The target was the RanBD1 domain of mouse Ran-specific GTPase-activating protein.

Target sequence: QFEPIVSLPEQEIKTLEEDEEELFKMRAKLFRFASENDLPEWKERGTGDVKLLKHKEKGTIRLLMRRDKTLKICANHYITPMMELKPNAGSDRAWVWNTHADFADECPKPELLAIRFLNAENAQKFKTKFEECRKEIEE

Starting nanobody (VHH), numbered sequentially rather than by an antibody scheme: EVQLVESGGGLVQPGRSLTLSCAASGFTFSLNRMGWYRQAPGKQRELVAAIQYGEAKYADSVKGRFTISRDNAKNSIYLQMNSLRPEDTALYYCAAIKGLSNIPDYWGQGTQVTVSS

In silico complex, binder last:
Amino acid sequence: QFEPIVSLPEQEIKTLEEDEEELFKMRAKLFRFASENDLPEWKERGTGDVKLLKHKEKGTIRLLMRRDKTLKICANHYITPMMELKPNAGSDRAWVWNTHADFADECPKPELLAIRFLNAENAQKFKTKFEECRKEIEE
Amino acid sequence: EVQLVESGGGLVQPGRSLTLSCAASGFTFSLNRMGWYRQAPGKQRELVAAIQYGEAKYADSVKGRFTISRDNAKNSIYLQMNSLRPEDTALYYCAAIKGLSNIPDYWGQGTQVTVSS
């Protein structure tokens, strides 16, 4: 009995996540520090699930975030030993960090990013896992 | 009690340079975004430059001429203003912005910069 593959569920876009283990997933809002249109300020970049993903063969770990609904990538970069999640004044549910090369857009760009969670407990869970990943990369 | 104290303003000729300083106290300085704003007579206060965690951003009207910097050990920020123009004449304010808001939570009293012949 041959079963036609008439409608495979979405093989449209390779995400490369098939080769990665999901170490962490949590809903968050992402911000980028930018000076577009004469306004050096935090700009909202997306809302969705932030993930920490470990490559099964290479052992590299990256942060990946996609926007709700569109699923377009709004953050995509490796975790490096030099990264540090810094507190954000006036908020116990957000972290700020620099990345030298984020691949969310076509060309990699250095960014100052911030991520805000539903509450302080979730923010701390993210920080704990992020720091575990960073230490693992340091080896 | 939060205090932001600006200094370094004055009267200068066009084309010259001036350095503004802002000393901060009463809050955890290193965690806050800091900025310089200015207000010319009859105009609204406008953002000139901002800095957070080593990333500096500027309004287009001052790019290439002004440089914001930060010394966390001295709880201070600075604005180096080069190639000054008469349109830079304004009262310059130091500001601290908490969180991811774009609205300053704290303001200094301002220091006057006047650029004229």

Every structure and outcome described here was computed, and none comes from a binding experiment.

## Candidate 1: K57I

The swap K57I, in the binder's CDR2, ranked far worse than the starting design. Lys57 had lain against target Phe33, Ala34, Ser35 and Pro40. With isoleucine there, the binder could not be placed reliably, so there were no new contacts to compare. One possibility was that a side chain branching close to the backbone fitted this spot poorly.

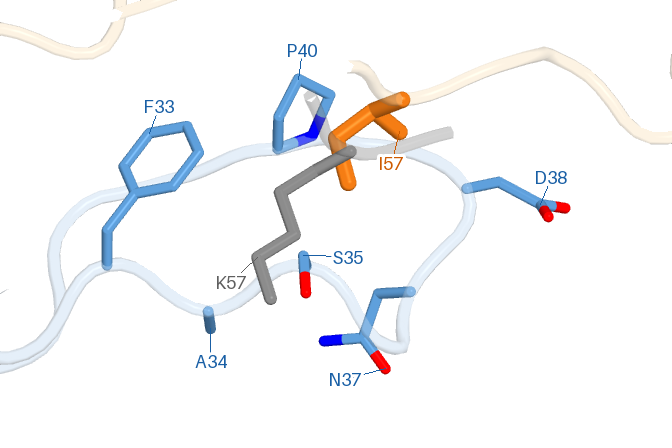
K57I beside target Phe33, Ala34, Ser35 and Pro40, with the old side chain in gray, the new one in orange and target residues in blue. Here and below, any dashes link polar atoms that lie close in one sampled model; the description keeps to bonds found in a majority of the models.

## Candidate 2: G99P

With G99P in CDR3, predicted binding was weaker. The backbone of binder Gly99 had formed a hydrogen bond with the backbone of target Ala89, and the variant gave no trustworthy complex. Proline lacks an amide hydrogen and restricts backbone angles, either of which could have disturbed that close approach.

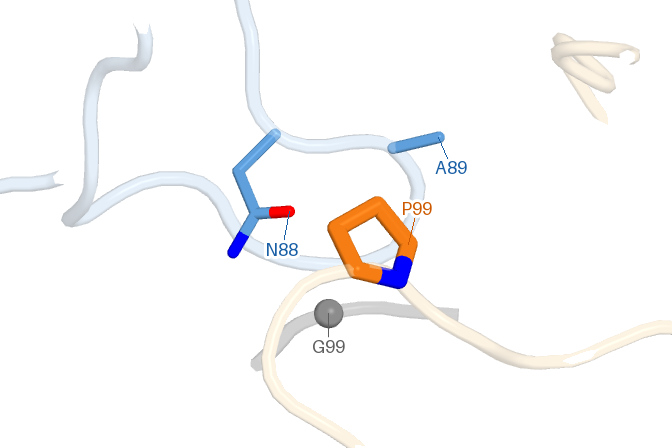
G99P with target Asn88 and Ala89.

## Candidate 3: E55T

E55T in CDR2 left predicted binding about the same, and the starting design remained the incumbent, the best so far. Like glutamate, threonine touched target Phe33 and Leu112, and it added a hydrogen bond to target Asn98. The negative charge thus seemed dispensable. A new hydrogen bond need not bring a net gain, since both partners give up bonds to water to form it.

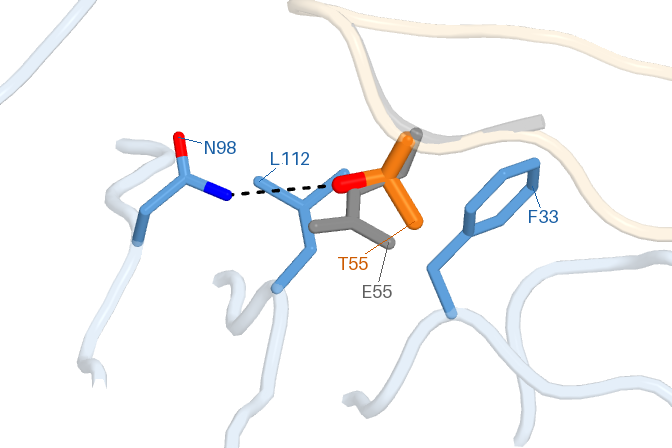
E55T among target Phe33, Asn98 and Leu112.

## Candidate 4: L31I

The candidate carrying L31I in CDR1 was predicted to bind more tightly and became the incumbent. Ile31 rested on target Pro87 and Ala89, just as leucine had, while binder Ala50 lost contact with target Pro40. Both isomers offer a nonpolar surface to this nonpolar piece of loop, and the contacts did not explain the gain.

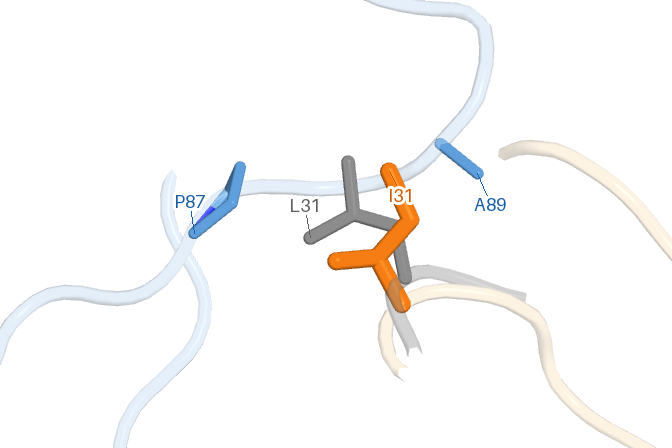
L31I next to target Pro87 and Ala89.

## Candidate 5: K57T

Predicted binding was far weaker after K57T, and the swap was dropped. Lysine had met target Phe33, Ala34, Ser35 and Pro40, whereas the threonine variant had no dependable placement. Threonine is polar and isoleucine is not, but both branch at the beta carbon. Their shared result suggested a problem of shape or backbone preference more than of polarity.

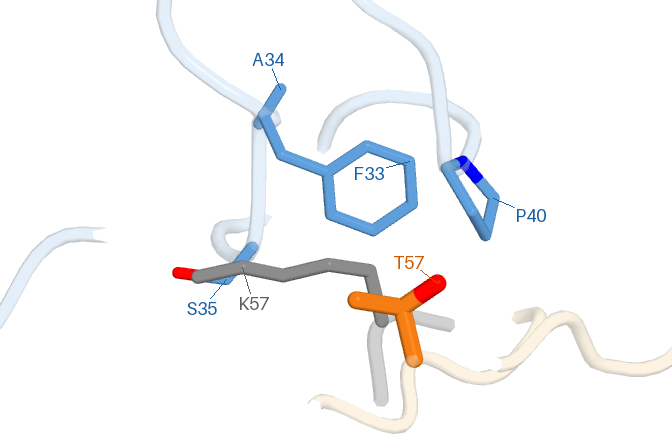
K57T with target Phe33, Ala34, Ser35 and Pro40.

## Candidate 6: E55Y

E55Y ranked far worse than the incumbent. Binder Glu55 had sat against target Phe33 and Leu112, neighbours that might seem to welcome an aromatic ring, yet no convincing complex emerged with tyrosine. Because threonine had been tolerated, loss of charge was an unlikely cause. More probably, the ring was too large for the space.

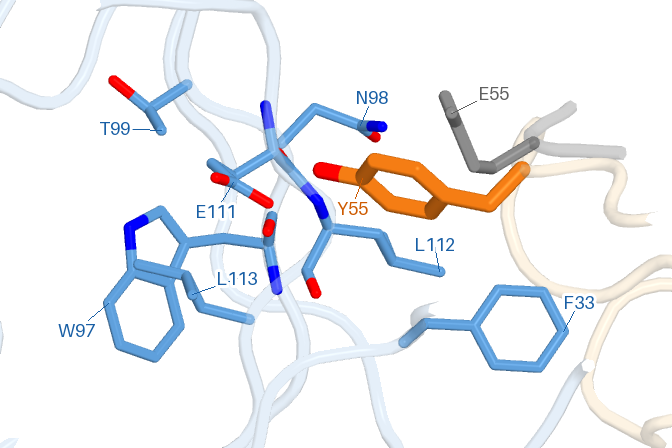
E55Y laid onto the earlier design's pose, near target Phe33, Asn98 and Leu112.

## Candidate 7: Q52H

The CDR2 swap Q52H ranked about level with the incumbent and was not kept. Gln52 had hydrogen-bonded to target Trp42 and touched both it and Leu112. Histidine preserved the interactions with Trp42 but exchanged Leu112 for target Phe33, and binder Leu100 lost contact with target Arg116. The result looked like an even trade.

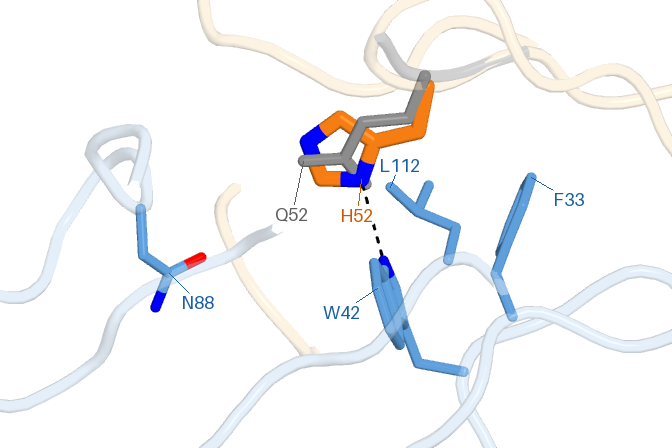
Q52H among target Phe33, Trp42, Asn88 and Leu112.

## Candidate 8: Q52Y

Q52Y made no appreciable difference to predicted binding, so Gln52 stayed. Tyrosine reached target Phe33 and Val96 as well as Trp42 and Leu112, and its hydrogen bond went to target Asn88 in place of Trp42. Elsewhere, binder Tyr53 gained contact with target Pro87, binder Lys98 met target Gly90, and the backbone of binder Gly99 bonded to Asn88. The interface looked richer, and its contacts did not reveal why the ranking failed to follow.

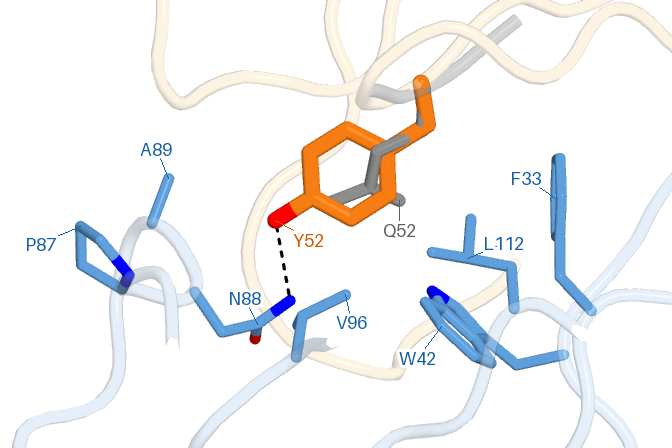
Q52Y with target Phe33, Trp42, Asn88, Val96 and Leu112.

## Candidate 9: N32F

N32F in CDR1 strengthened predicted binding and joined Ile31 in the incumbent. Asn32 had only grazed target Ala89, whereas phenylalanine settled against it. An alanine methyl group offers nothing for an amide to bond with, so covering it with a nonpolar ring was a plausible source of the gain.

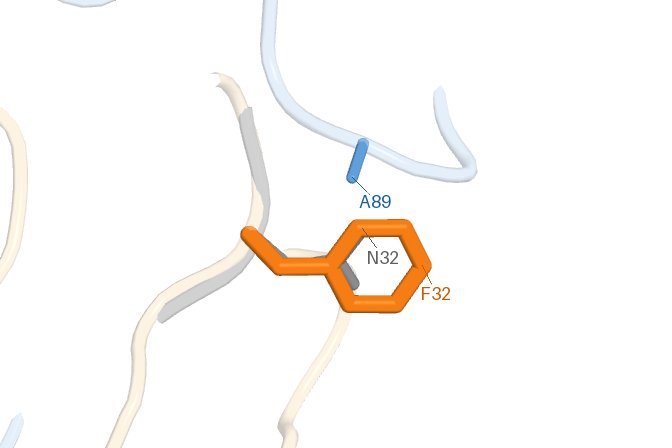
N32F beside target Ala89.

## Candidate 10: I31F

With I31F, the nanobody was predicted to bind more weakly, and Ile31 was retained. Phenylalanine kept the contacts with target Pro87 and Ala89 and added a hydrogen bond between its backbone and that of Ala89. Binder Gln52 and the Gly99 backbone gained bonds to target Asn88, while binder Leu100 lost touch with that residue. These changes did not clearly account for the decline, though the larger ring may have fitted the loop less comfortably.

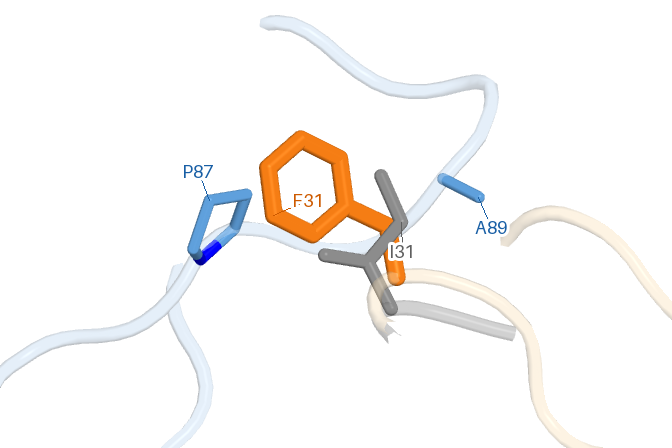
I31F next to target Pro87 and Ala89.

## Candidate 11: G99M

The swap G99M ranked far worse. Glycine had paired its backbone with that of target Ala89, but with methionine the binding arrangement became too uncertain to interpret. Unlike proline, methionine keeps its amide hydrogen. The two results together suggested that this CDR3 position needed glycine's small size or its unusual backbone freedom.

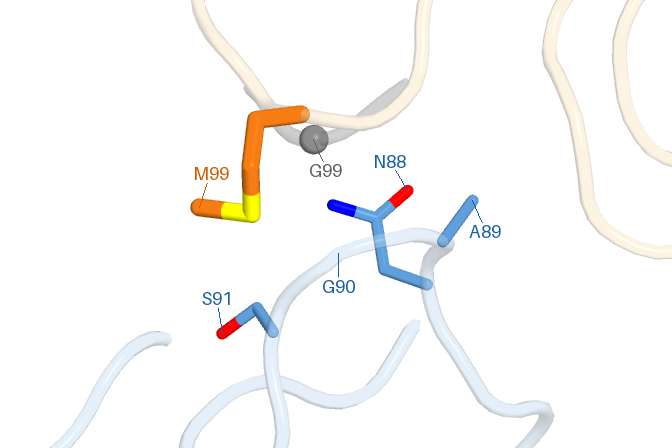
G99M along target Asn88, Ala89, Gly90 and Ser91.

## Candidate 12: Q52Y

Q52Y, tried on the incumbent that now carried Phe32, ranked better and was adopted. As before, tyrosine spread across target Phe33, Trp42, Val96 and Leu112, replacing glutamine's hydrogen bond to Trp42 with one to target Asn88. A ring with a polar tip seemed well matched to this nonpolar patch with an amide at its edge.

Around it, binder Ala50 regained target Pro40, binder Tyr53 met target Pro87, and binder Lys57 shifted from target Ala34 to Ser35. Binder Asp60 lost a backbone hydrogen bond to target Asp38 but also escaped its like charge. Only N32F separated this candidate from candidate 8, so the value of Tyr52 appeared to depend on its background.

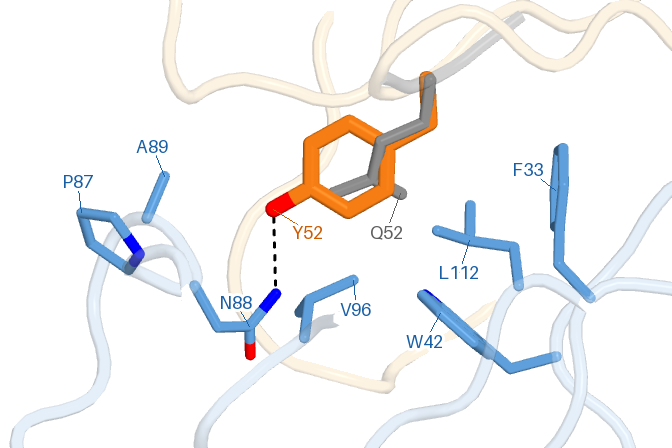
Q52Y surrounded by target Phe33, Trp42, Asn88, Val96 and Leu112.

## Candidate 13: K57G

Predicted binding was stronger with K57G, which was carried forward. Lysine had leaned on target Phe33, Ser35 and Pro40, while glycine merely brushed the last two, and binder framework residue Leu47 gained contact with target Glu41. The lysine contacts were evidently not essential in this background. Given the isoleucine and threonine results, glycine may have relieved crowding or allowed a backbone shape that beta-branched residues resist.

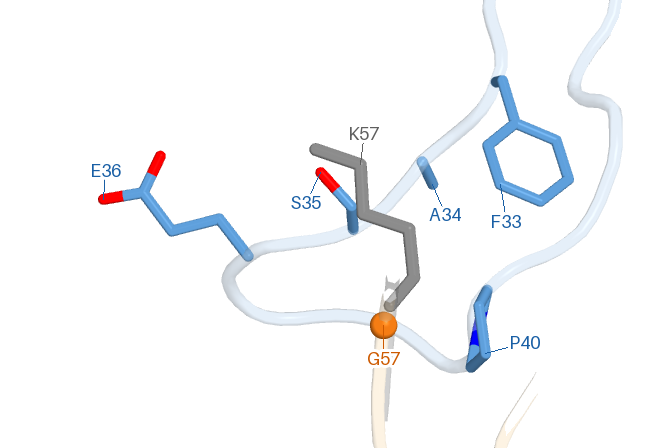
K57G near target Phe33, Ser35 and Pro40.

## Candidate 14: I31L

I31L, a return to the starting residue, ranked worse. Isoleucine had covered target Pro87 and Ala89, but leucine now reached only Pro87. Binder Tyr53 also stopped resting against Pro87, although binder Lys98 picked up Ala89. The incumbent kept isoleucine, which had now outranked leucine in two backgrounds, perhaps because its shape followed this target loop more closely.

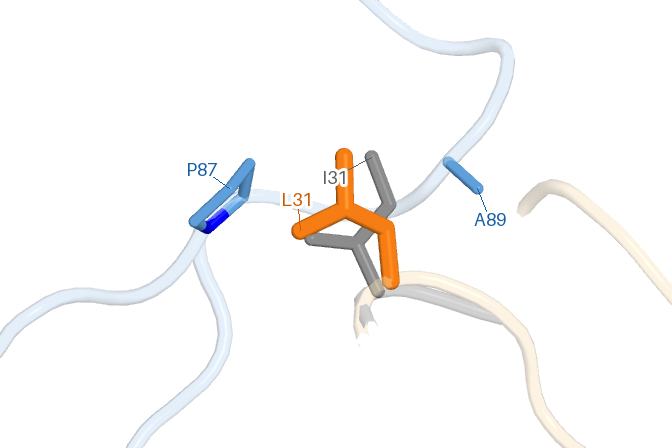
I31L with target Pro87 and Ala89.

## Candidate 15: Y53E

The CDR2 swap Y53E was predicted to make binding far weaker. Tyr53 had lain across target Lys86, Pro87, Val96 and Leu112, hydrogen-bonding to the Pro87 backbone and, through its own backbone, to target Asn98. Glutamate formed a salt bridge with Lys86 but otherwise retained only Leu112.

Binder Ile31, Leu47 and Lys98 also lost their respective contacts with target Pro87, Glu41 and Gly90, and new interactions from binder Tyr52, Lys98 and Leu100 did not compensate. A charge pair was apparently a poor substitute for the broad surface of the ring.

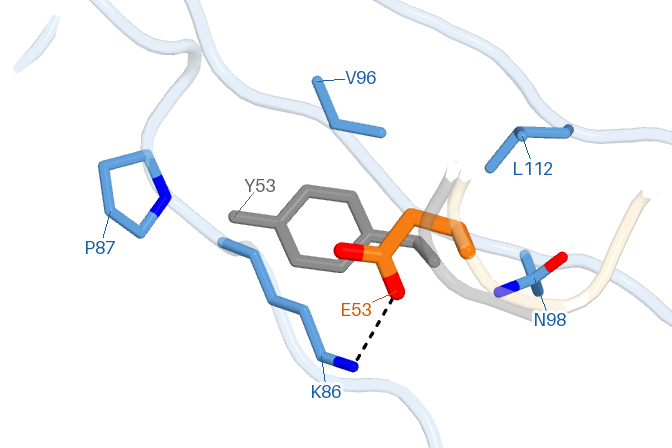
Y53E among target Lys86, Pro87, Val96, Asn98 and Leu112.

## Candidate 16: Y52H

After Y52H, predicted binding was weaker, so Tyr52 stayed. Histidine touched target Phe33 and Trp42 and hydrogen-bonded to the latter, but gave up tyrosine's interactions with target Val96, Leu112 and Asn88. Binder Tyr53, Leu100 and Asn102 lost packing against target Pro87, Arg116 and Trp42, respectively. The smaller ring probably could not span the patch, consistent with its earlier tie with glutamine.

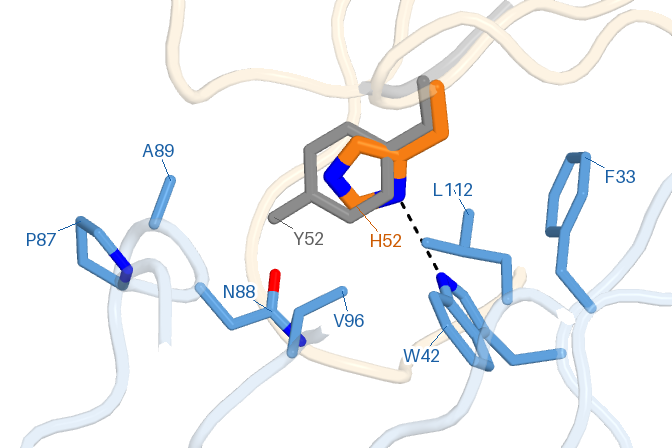
Y52H with target Phe33, Trp42, Asn88, Val96 and Leu112.

## Candidate 17: R33D

R33D in CDR1 ranked far worse than the incumbent. Binder Arg33 had rested against target Phe33 and donated a hydrogen bond to the backbone of target Pro40. The aspartate variant yielded no reliable complex. Its short side chain cannot donate that bond, and its charge may have been unwelcome near target Glu41, but this one swap could not separate length from charge.

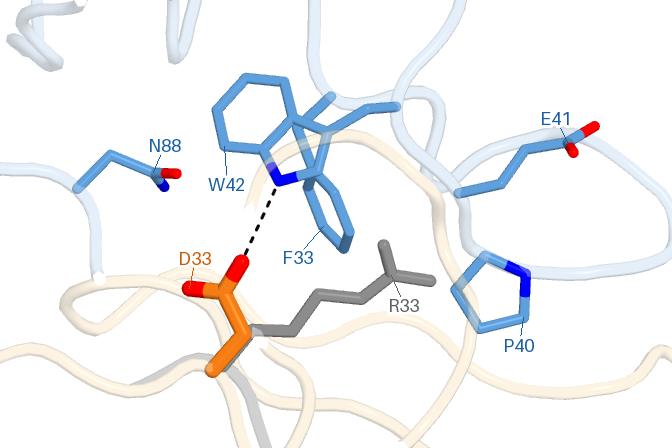
R33D near target Phe33, Pro40, Glu41 and Trp42.

## Candidate 18: Y53Q

Y53Q gave far weaker predicted binding and left the incumbent unchanged. Glutamine only skimmed target Lys86, Val96, Asn98 and Leu112, and tyrosine's hydrogen bonds were gone. Binder Ile31, Leu47 and Lys98 lost the same contacts as with glutamate. Since a neutral replacement also fared badly, the missing aromatic side chain was a likelier explanation for both results than added charge.

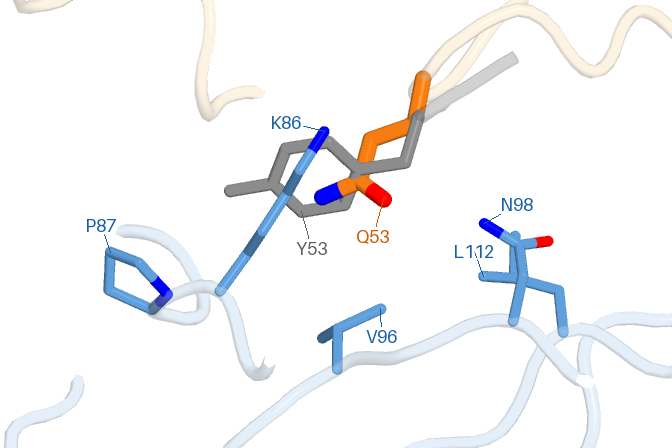
Y53Q among target Lys86, Pro87, Val96, Asn98 and Leu112.

## The final design

The best design overall was candidate 13: EVQLVESGGGLVQPGRSLTLSCAASGFTFSIFRMGWYRQAPGKQRELVAAIYYGEAGYADSVKGRFTISRDNAKNSIYLQMNSLRPEDTALYYCAAIKGLSNIPDYWGQGTQVTVSS

It carried L31I, N32F, Q52Y and K57G, ranked far better than the starting nanobody, and had a confidently predicted interface.

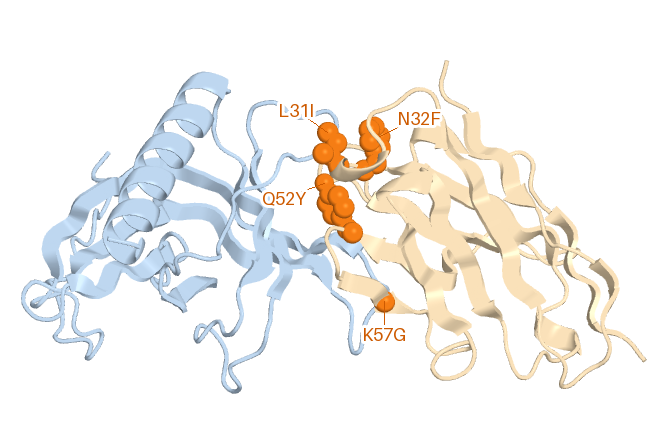
The whole final complex, with the target in pale blue, the binder in pale orange and the side chains that differ from the start as orange spheres.

## What the target wanted from a binder

The predictions favored aromatic side chains in CDR2, over the target's nonpolar strand surface. Binder Tyr52 covered target Trp42, Val96 and Leu112 and bonded to Asn88, while binder Tyr53 extended that coverage to target Lys86 and Pro87. Against the target loop around Ala89, they favored nonpolar Ile31 and Phe32 in CDR1, with Gly99 in CDR3 pairing backbone to backbone.

Near target Phe33 and Pro40, the preferred binder residues were a long hydrogen-bond donor, arginine, at 33, glutamate or threonine at 55, and glycine at 57. Binder Leu100 and Asn102 also met the target around Trp42, as did Leu47 and Ala50 at Pro40, but none of these was varied, so their preferences remained unknown.

The predictions argued most strongly against isoleucine or threonine at binder position 57, a bulky ring at 55, aspartate at 33, and replacing Tyr53 or Gly99. They also disfavored leucine or phenylalanine in place of Ile31, and histidine in place of Tyr52. Overall, they favored side chains whose size and shape suited the local surface, and an extra hydrogen bond or salt bridge was no assurance of tighter predicted binding.